Side-chain replacements in an antibody Fv against a helix-turn-helix regulator

The target, a helix-turn-helix transcriptional regulator from Alphaproteobacteria: MSLLASQCRAARALLAWSQDDLVGASKVTKSTIANFEAGKRNPYERTLDDLRAAFEAAGVEFIGAGTASPEGGAGVRLKGGA

The starting antibody Fv: VH: QVQLQESGPGLVKPSETLSLTCTVSGGSVSNGVYFWGWIRQPPGKGLEWIGSILSRRRKFYNPSLKSRVTISVDTSKNQFSLKMNSMTAADTAVYYCARSEIVKRDSGSGKRGLAIDYWGQGTLVTVSS VL: QSALTQPPSVSGAPGQRVAISCTGSSAYIGSRNSVHWYQQLPRTAPKLLIYGSDERPSGVPDRFSGSQSGTSASLVITGLQPEDEADYFCQSYVTSSQQTVFGTGTKVTVL

A model of the two together, with the target as the first chain:
């Protein structure tokens, strides 16, 4: 459900995206993304949905904390393995 | 404005490999937010997506073609390419290169589509002995 | 079988309204997908006509409109003109598998 700052940084790395690339795909402002990833501010849920949807369109899958790995934390992975 | 131009042979023999190149001008294939892709259209028929590449590394293929298709990028020439093995007469078509952009559905939050905003002019590839 | 079904043809006289449907399963058209439309004039490449189900790119006349409801999308052309005679394709994107899928295509004939 929620997108964590660490998941956002990891998803960008999986895609080799800069924060500017994420601005383009999500239409969320650079300052919002930068402050979120630095841990300075938690955006509203609608903003997190916009970021998550952009990553999912690019083929990233998000794993919620406590799901698919009982002892694991939140994570991300590419759909389809390739 | 971005322009896409296909190049490659117009005639391919059965069982041989098709190799097409798309040259991008007015933009960069290195731009990681765009999908760079290939679509084909048999004469008088509909459109079939072949595959796309994102961020020069993430490749997505039509499952029906996946076993014989490879898409690649050459950033030094600002080009991306299609290779399709084992061509048959059924593969005769106009081949288009295309750029796609992630777009927001205006009426819904958190939903995205992928729209083709630039098409090449197309190149006819005939498979004939 | 195509994932998105369109009528093979529609026709209308100049000035009339025509509508083109695009239907599929919820995997292809639903709350998680938007539908795009392309116009293909004879012997030319397709061009983006409608994106995001109802948005027009710059330069597309407002007599072209799109909508989406349930597992169906619609392209409407009002004030039909001779230059609208073309093939029209819908398209969606399946985010779970990163697949681009096109509709079967509709030939619009202006009588």

Heavy- and light-chain residues carry the prefixes H: and L:, and target residues have none. Numbering is sequential along each chain and follows no antibody scheme. All structures and outcomes here were predicted by computation, and none was measured.

The site lay on helical surfaces around D21 to S26 and D50 to A58, together with neighboring loops. In the starting model, CDR-H1 met W17 and D21, while CDR-H2 reached L15, A58, L78 and K79. CDR-H3 covered S26, A53 and A57 and formed salt bridges with K27 and D50, and CDR-L3 lay beside A57, G59 and K79. Each mutant was built on and compared with the baseline, the best design up to that point.

1. With H:L54I and H:I102L, the modelled interface deteriorated. In CDR-H2, H:L54 had rested against A58, whereas isoleucine only grazed A58 and W17. In CDR-H3, leucine at H:102 still met A57, but H:R112 lost its hydrogen bonds to the backbone of S26 and D50. Leucine and isoleucine differ only in where they branch, so shape probably mattered here. The starting design remained the baseline.

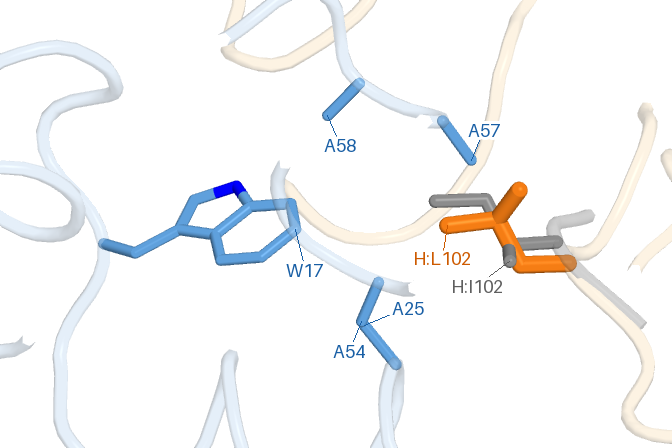
H:I102L near target W17, A57 and A58, with the old side chain gray, the new one orange and target residues blue. Here and below, any dashes link polar atoms that lie close in one sampled model; the text follows the consensus of the predictions, so the two can differ.

2. The replacements H:V33I and H:S109P improved the modelled interface. Isoleucine in CDR-H1 kept the valine's contacts with W17 and D21, and its extra carbon extended the reach to G24, where the lack of a side chain leaves the helix surface open. H:S109 had only brushed R46, D49 and D50, while proline settled against R46 and may have stiffened CDR-H3. Either could have supplied the gain, and both entered the baseline.

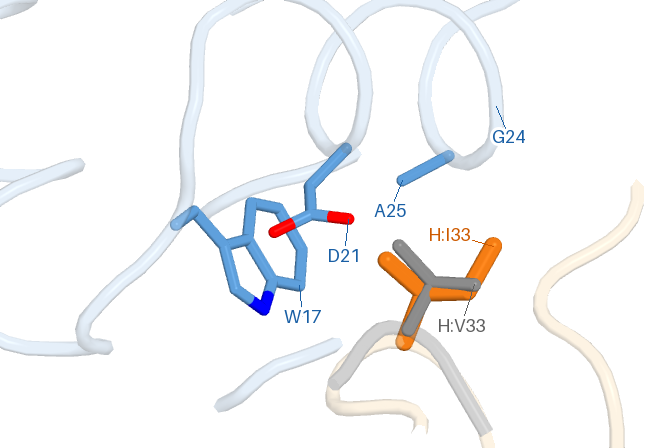
H:V33I beside target W17, D21, G24 and A25.

3. The modelled interface deteriorated when H:S55F was combined with H:G110Y. Phenylalanine could not replace the serine's hydrogen bond to the L15 backbone, and tyrosine gave up the glycine's faint contact with D49, D50 and A53. Neither ring found a stable partner. Although H:I33 reached A25, H:R112 lost its bonds to S26 and D50. The mutant was set aside.

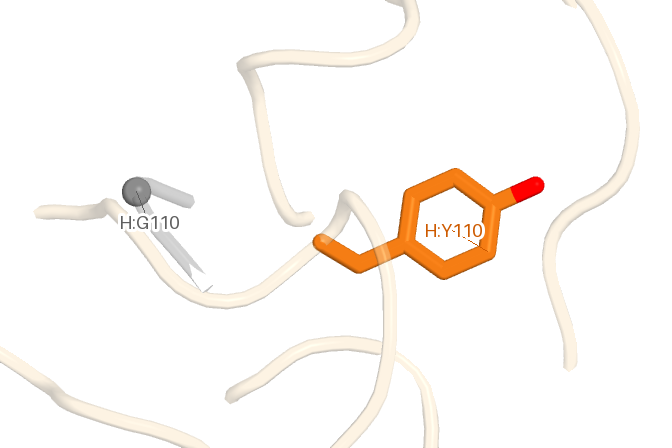
H:G110Y, with the old binder laid onto the new pose and no target residue close enough to be drawn.

4. H:F60H together with H:R112L made the modelled interface deteriorate. Histidine in CDR-H2 lost a marginal contact with A58. At H:112, leucine touched A53 and A57, but it lacked the arginine's reach to S26 and could not donate its hydrogen bonds to the S26 and D50 backbone. Added packing of H:I33 with A25 and H:K104 with D50 did not compensate, and the baseline stood.

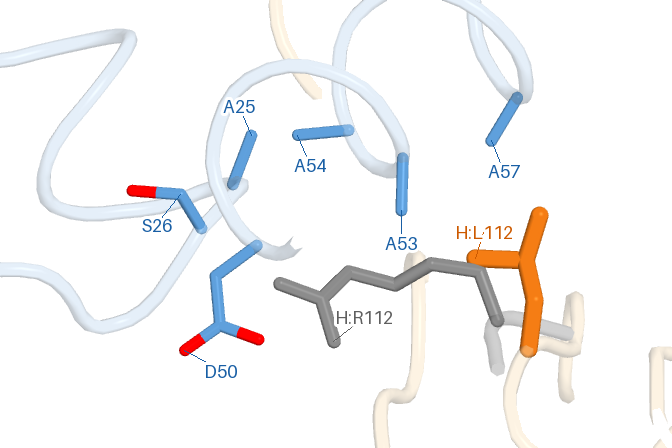
H:R112L among target S26, D50, A53 and A57.

5. A mutant carrying H:K104R, H:D106L and L:S96P left the modelled interface essentially unchanged. Arginine preserved the salt bridge to D50 and added packing with K27 and D50, yet, like the lysine, it sat near the positive R46. Leucine at H:106 skimmed R46 as aspartate had, and proline in CDR-L3 lost a slight touch on K79. Elsewhere H:I33 gained A25, while H:S55 lost its bond to L15. Gains and losses may have cancelled, and none of the replacements was kept.

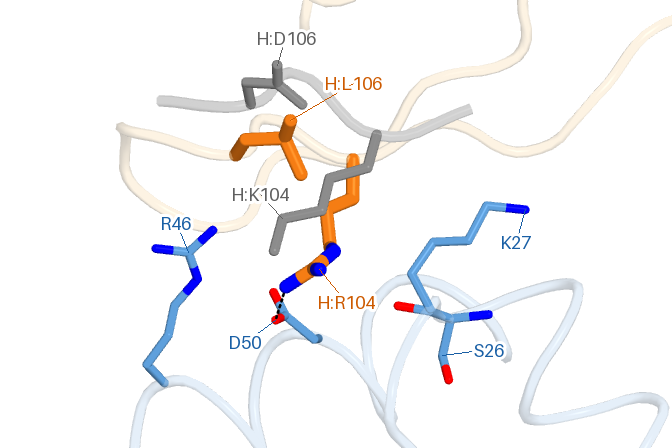
H:K104R and H:D106L near target K27, R46 and D50.

6. On introducing H:I33T and H:I102D, the modelled interface deteriorated sharply. No reliable binding arrangement emerged, so new contacts could not be assigned. The isoleucines had covered W17, D21 and G24 from H:33 and A57 from H:102. A hydroxyl and a carboxylate are costly to bury without polar partners, which may explain the result. The baseline was retained.

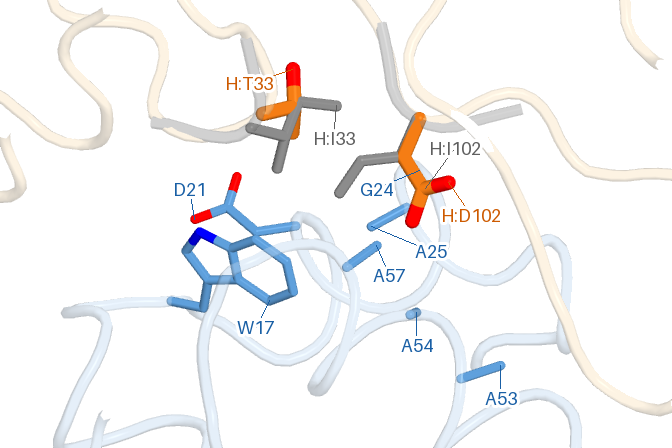
H:I33T and H:I102D laid onto the earlier design's pose, near target W17, D21, G24 and A57.

7. The combination of H:G32Y, H:P109L and L:R32H caused the modelled interface to deteriorate. Tyrosine kept the backbone hydrogen bond from H:32 to W17 and added packing against A16 and W17. However, leucine at H:109 loosened the contact with R46, and histidine in CDR-L1 gave up a salt bridge with E56. These losses may have outweighed the ring's new contacts, and all three replacements were dropped.

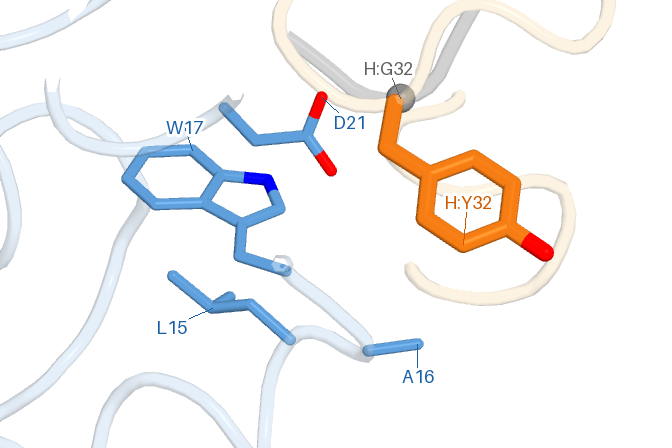
H:G32Y beside target A16, W17 and D21.

8. H:S55E and H:I102V brought a severe deterioration of the modelled interface, and the Fv could not be placed with confidence. Serine had bonded to the L15 backbone, and a charged glutamate cannot donate a hydrogen bond to a carbonyl. Valine shortened the side chain that had covered A57. Both are plausible causes, though neither was tested alone. The baseline did not change.

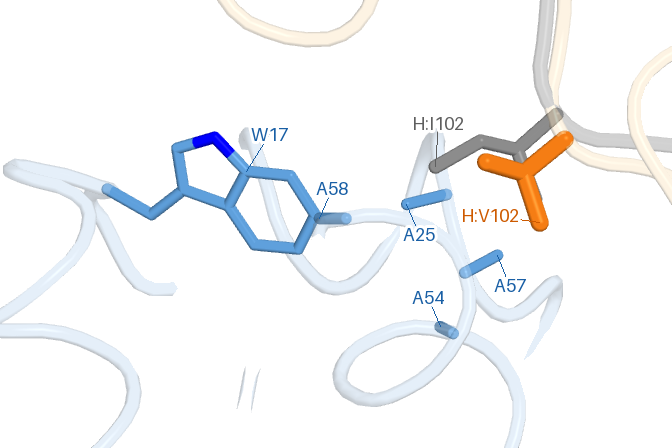
H:I102V near target A25, A54 and A57.

9. The modelled interface improved with H:S55N, H:K59T and H:R112M. Asparagine maintained the hydrogen bond to the L15 backbone, and threonine shed only a fleeting contact with G81 and A82 at the target's C terminus. Methionine gave up the arginine's hydrogen bonds but lay along S26, D50, A53 and A54. Its flexible, unbranched chain seemed to fit this alanine-rich surface more fully than leucine had in mutant 4. H:I102 also reached W17, while the salt bridge from L:R32 to E56 disappeared, suggesting that it was dispensable. All three replacements passed into the baseline.

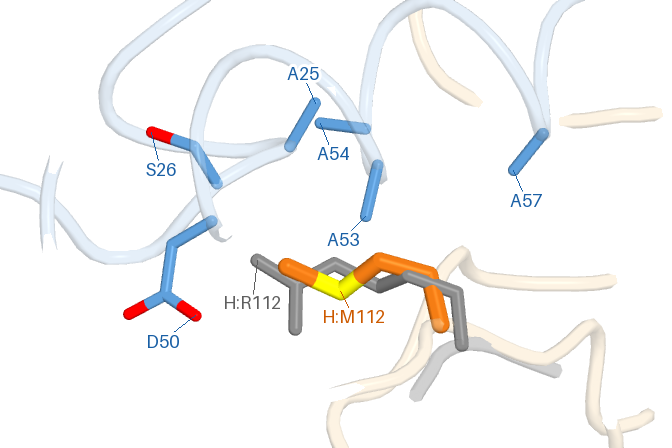
H:R112M among target S26, D50, A53 and A54.

10. Adding H:G32P and L:S34A improved the modelled interface. Proline retained the backbone hydrogen bond to W17 and set its ring against W17 and D21, perhaps also steadying CDR-H1. Meanwhile the backbone of H:G110 gained a hydrogen bond to D50. Neither serine nor alanine at L:34 had lasting contact with the target, so proline was the likelier contributor, although it was not isolated. This mutant became the baseline.

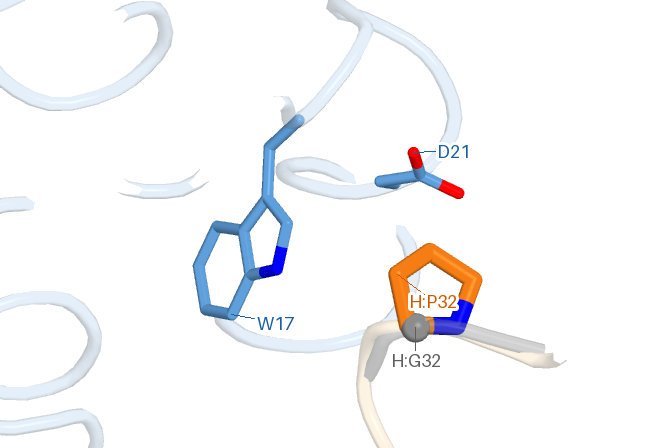
H:G32P beside target W17 and D21.

11. With H:I33L and H:K104A, the modelled interface deteriorated greatly, leaving no dependable model of the complex. Alanine removed the lysine's salt bridge and packing with D50. Leucine remained hydrophobic, but its different branching may have fitted W17, D21 and G24 less well. The mutant was discarded.

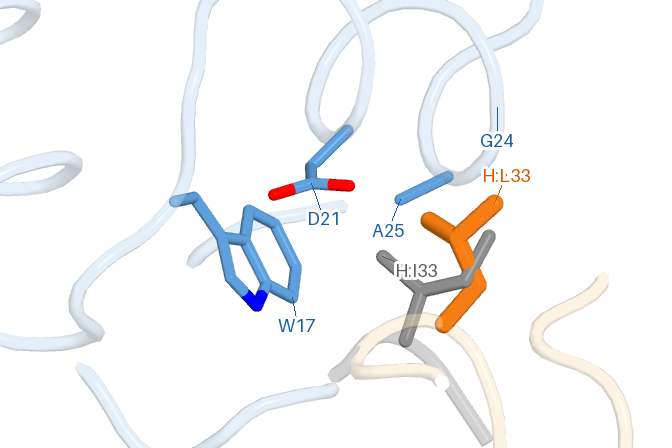
H:I33L laid onto the earlier design's pose, near target W17, D21 and G24.

12. A large deterioration of the modelled interface followed H:L54M, H:E101W and H:M112L. Methionine at H:54 still met A58, but tryptophan in CDR-H3 abolished the salt bridge with K27 and made no lasting contact of its own. Leucine at H:112 held A53 while losing S26, D50 and A54, and H:G110 no longer bonded to D50. New contacts from H:F35 and H:R58 to A58 and from L:T95 to E56 apparently could not offset the weaker CDR-H3 fit. The baseline was kept.

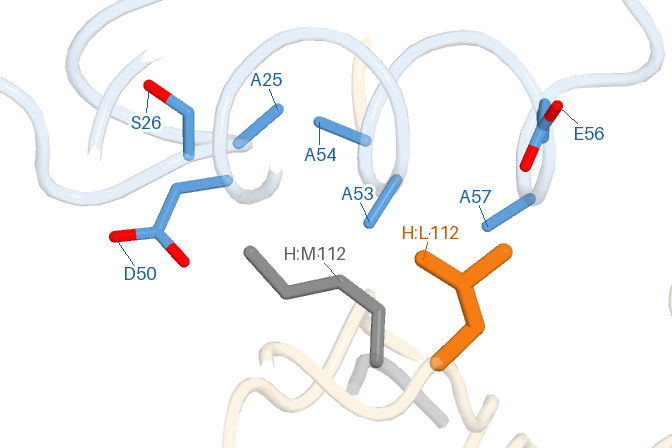
H:M112L near target S26, D50, A53 and A54.

13. After H:R57F and L:T95L, the modelled interface was much as before. H:R57 in CDR-H2 had no regular partner, and phenylalanine merely brushed L14 and L15. In CDR-L3, leucine exchanged a backbone hydrogen bond to K79 for nonpolar contact with A57. These positions appeared tolerant, but neither replacement was adopted.

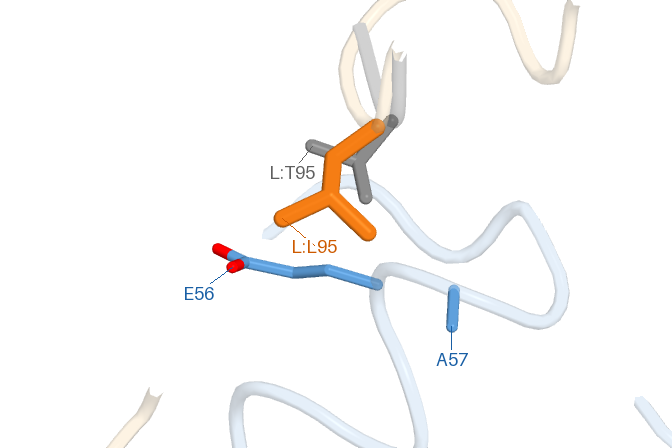
L:T95L beside target E56 and A57.

14. The modelled interface deteriorated markedly with H:K104Y and L:Q98Y. Tyrosine at H:104 lay against D50 and A53 but had no charge to form the salt bridge. At L:98, the ring touched G59 and K79 and forfeited the glutamine's hydrogen bond to the E56 backbone. H:M112 shifted from S26 and D50 toward A57, and H:G110 lost its bond to D50. Aromatic packing seemed a poor exchange for these polar pairings, and the baseline stood.

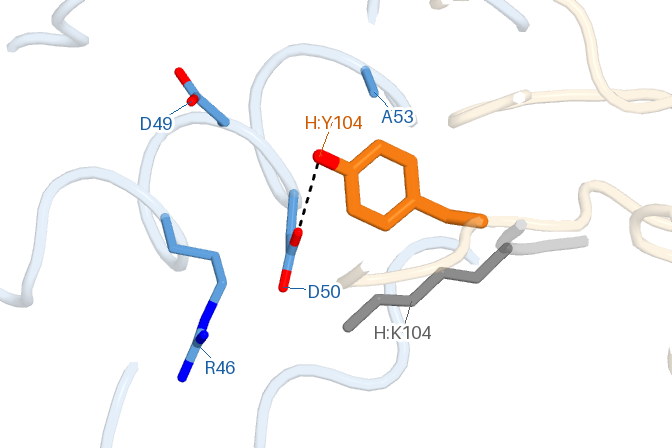
H:K104Y near target R46, D49, D50 and A53.

15. H:P32Y, H:I33L and H:F35W, all in CDR-H1, made the modelled interface deteriorate drastically, with no credible placement on the target. H:P32 and H:I33 had fitted against W17 and D21, while H:F35 had only approached A57 and A58. Larger rings and altered branching may have crowded the loop. Tyrosine at H:32 had allowed a complex in mutant 7, whereas H:I33L had also been present in mutant 11, which cast suspicion on the leucine. Nothing was carried forward.

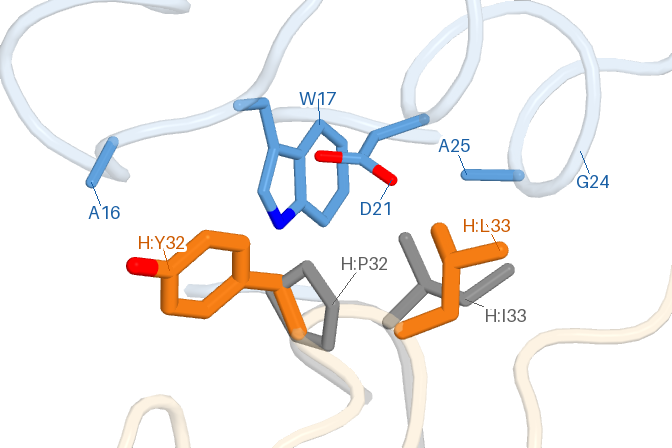
H:I33L and H:P32Y near target A16, W17, D21 and G24.

16. Combining H:P32V, H:G110Y and L:T95V led to a steep deterioration of the modelled interface. Valine at H:32 reproduced the proline's contacts, and valine at L:95 traded the K79 backbone bond for packing with E56. Tyrosine met R46, D49 and A53 but lost the glycine's backbone bond to D50. Although H:K104 gained K27 and the H:R105 backbone bonded to R46, H:M112 moved toward A57 and away from S26, D50 and A54. As H:112 had also lost contacts in mutant 3, a bulky residue at H:110 may have distorted the loop. The baseline was unchanged.

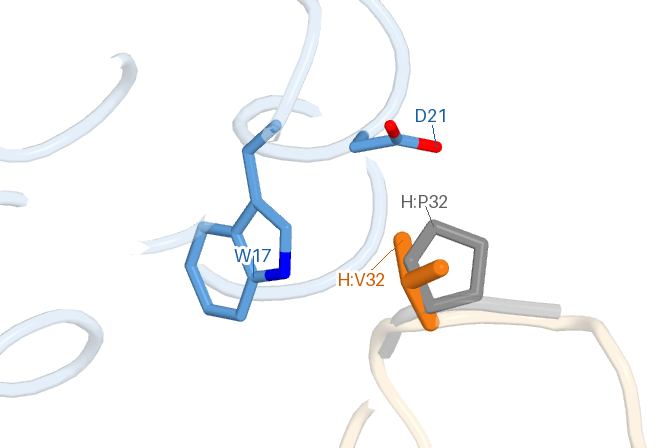
H:P32V beside target W17 and D21.

17. With H:R58W, H:I102V and H:M112L, the modelled interface deteriorated substantially. Tryptophan in CDR-H2 kept L78 and added L14 and L15. In CDR-H3, however, valine retained A57 but lost A25, leucine retained only A53, and the bond from H:G110 to D50 vanished. Shorter side chains probably left the middle of the site underfilled, and the mutant was set aside.

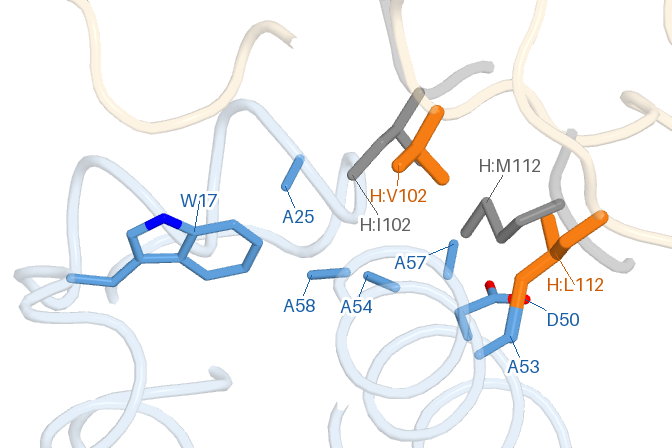
H:M112L and H:I102V near target A25, D50, A53, A54 and A57.

The best design overall was mutant 10, with a confidently modelled interface that was far better than that of the start. It carried H:G32P, H:V33I, H:S55N, H:K59T, H:S109P, H:R112M and L:S34A.

Its sequence: VH: QVQLQESGPGLVKPSETLSLTCTVSGGSVSNPIYFWGWIRQPPGKGLEWIGSILNRRRTFYNPSLKSRVTISVDTSKNQFSLKMNSMTAADTAVYYCARSEIVKRDSGPGKMGLAIDYWGQGTLVTVSS VL: QSALTQPPSVSGAPGQRVAISCTGSSAYIGSRNAVHWYQQLPRTAPKLLIYGSDERPSGVPDRFSGSQSGTSASLVITGLQPEDEADYFCQSYVTSSQQTVFGTGTKVTVL

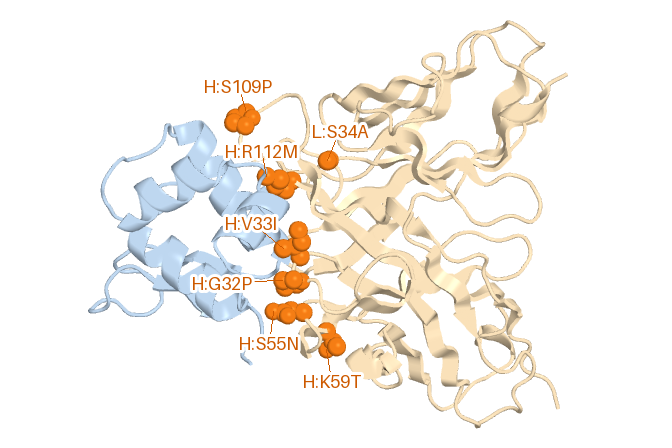
The whole final complex, with the target pale blue, the binder pale orange and side chains that differ from the start shown as orange spheres.

Because every mutant combined replacements, the preferences of single positions remain inferences. The predictions favored closely fitted nonpolar side chains over the target's small residues: isoleucine at H:33 for W17, D21 and G24, isoleucine at H:102 for A25 and A57, leucine at H:54 for A58, and methionine at H:112 for S26, D50, A53 and A54. Prolines at H:32 and H:109 suited W17 and R46, and glycine at H:110 accompanied a backbone bond to D50.

Around this core, the models favored a positive residue at H:104 for D50, a negative one at H:101 for K27, and a small, neutral hydrogen-bonding residue at H:55 for the L15 backbone. L:Q98 and L:Y93 bonded to the backbone of E56 and A57 in the best design. The predictions argued against polar or charged residues at H:33 and H:102, leucine at H:33, H:102 or H:112, valine at H:102, and aromatic rings in place of H:G110 or the salt-bridging residues. Above all, they favored keeping CDR-H3 seated on S26 and D50, since extra contacts at the rim did not make up for losing that fit.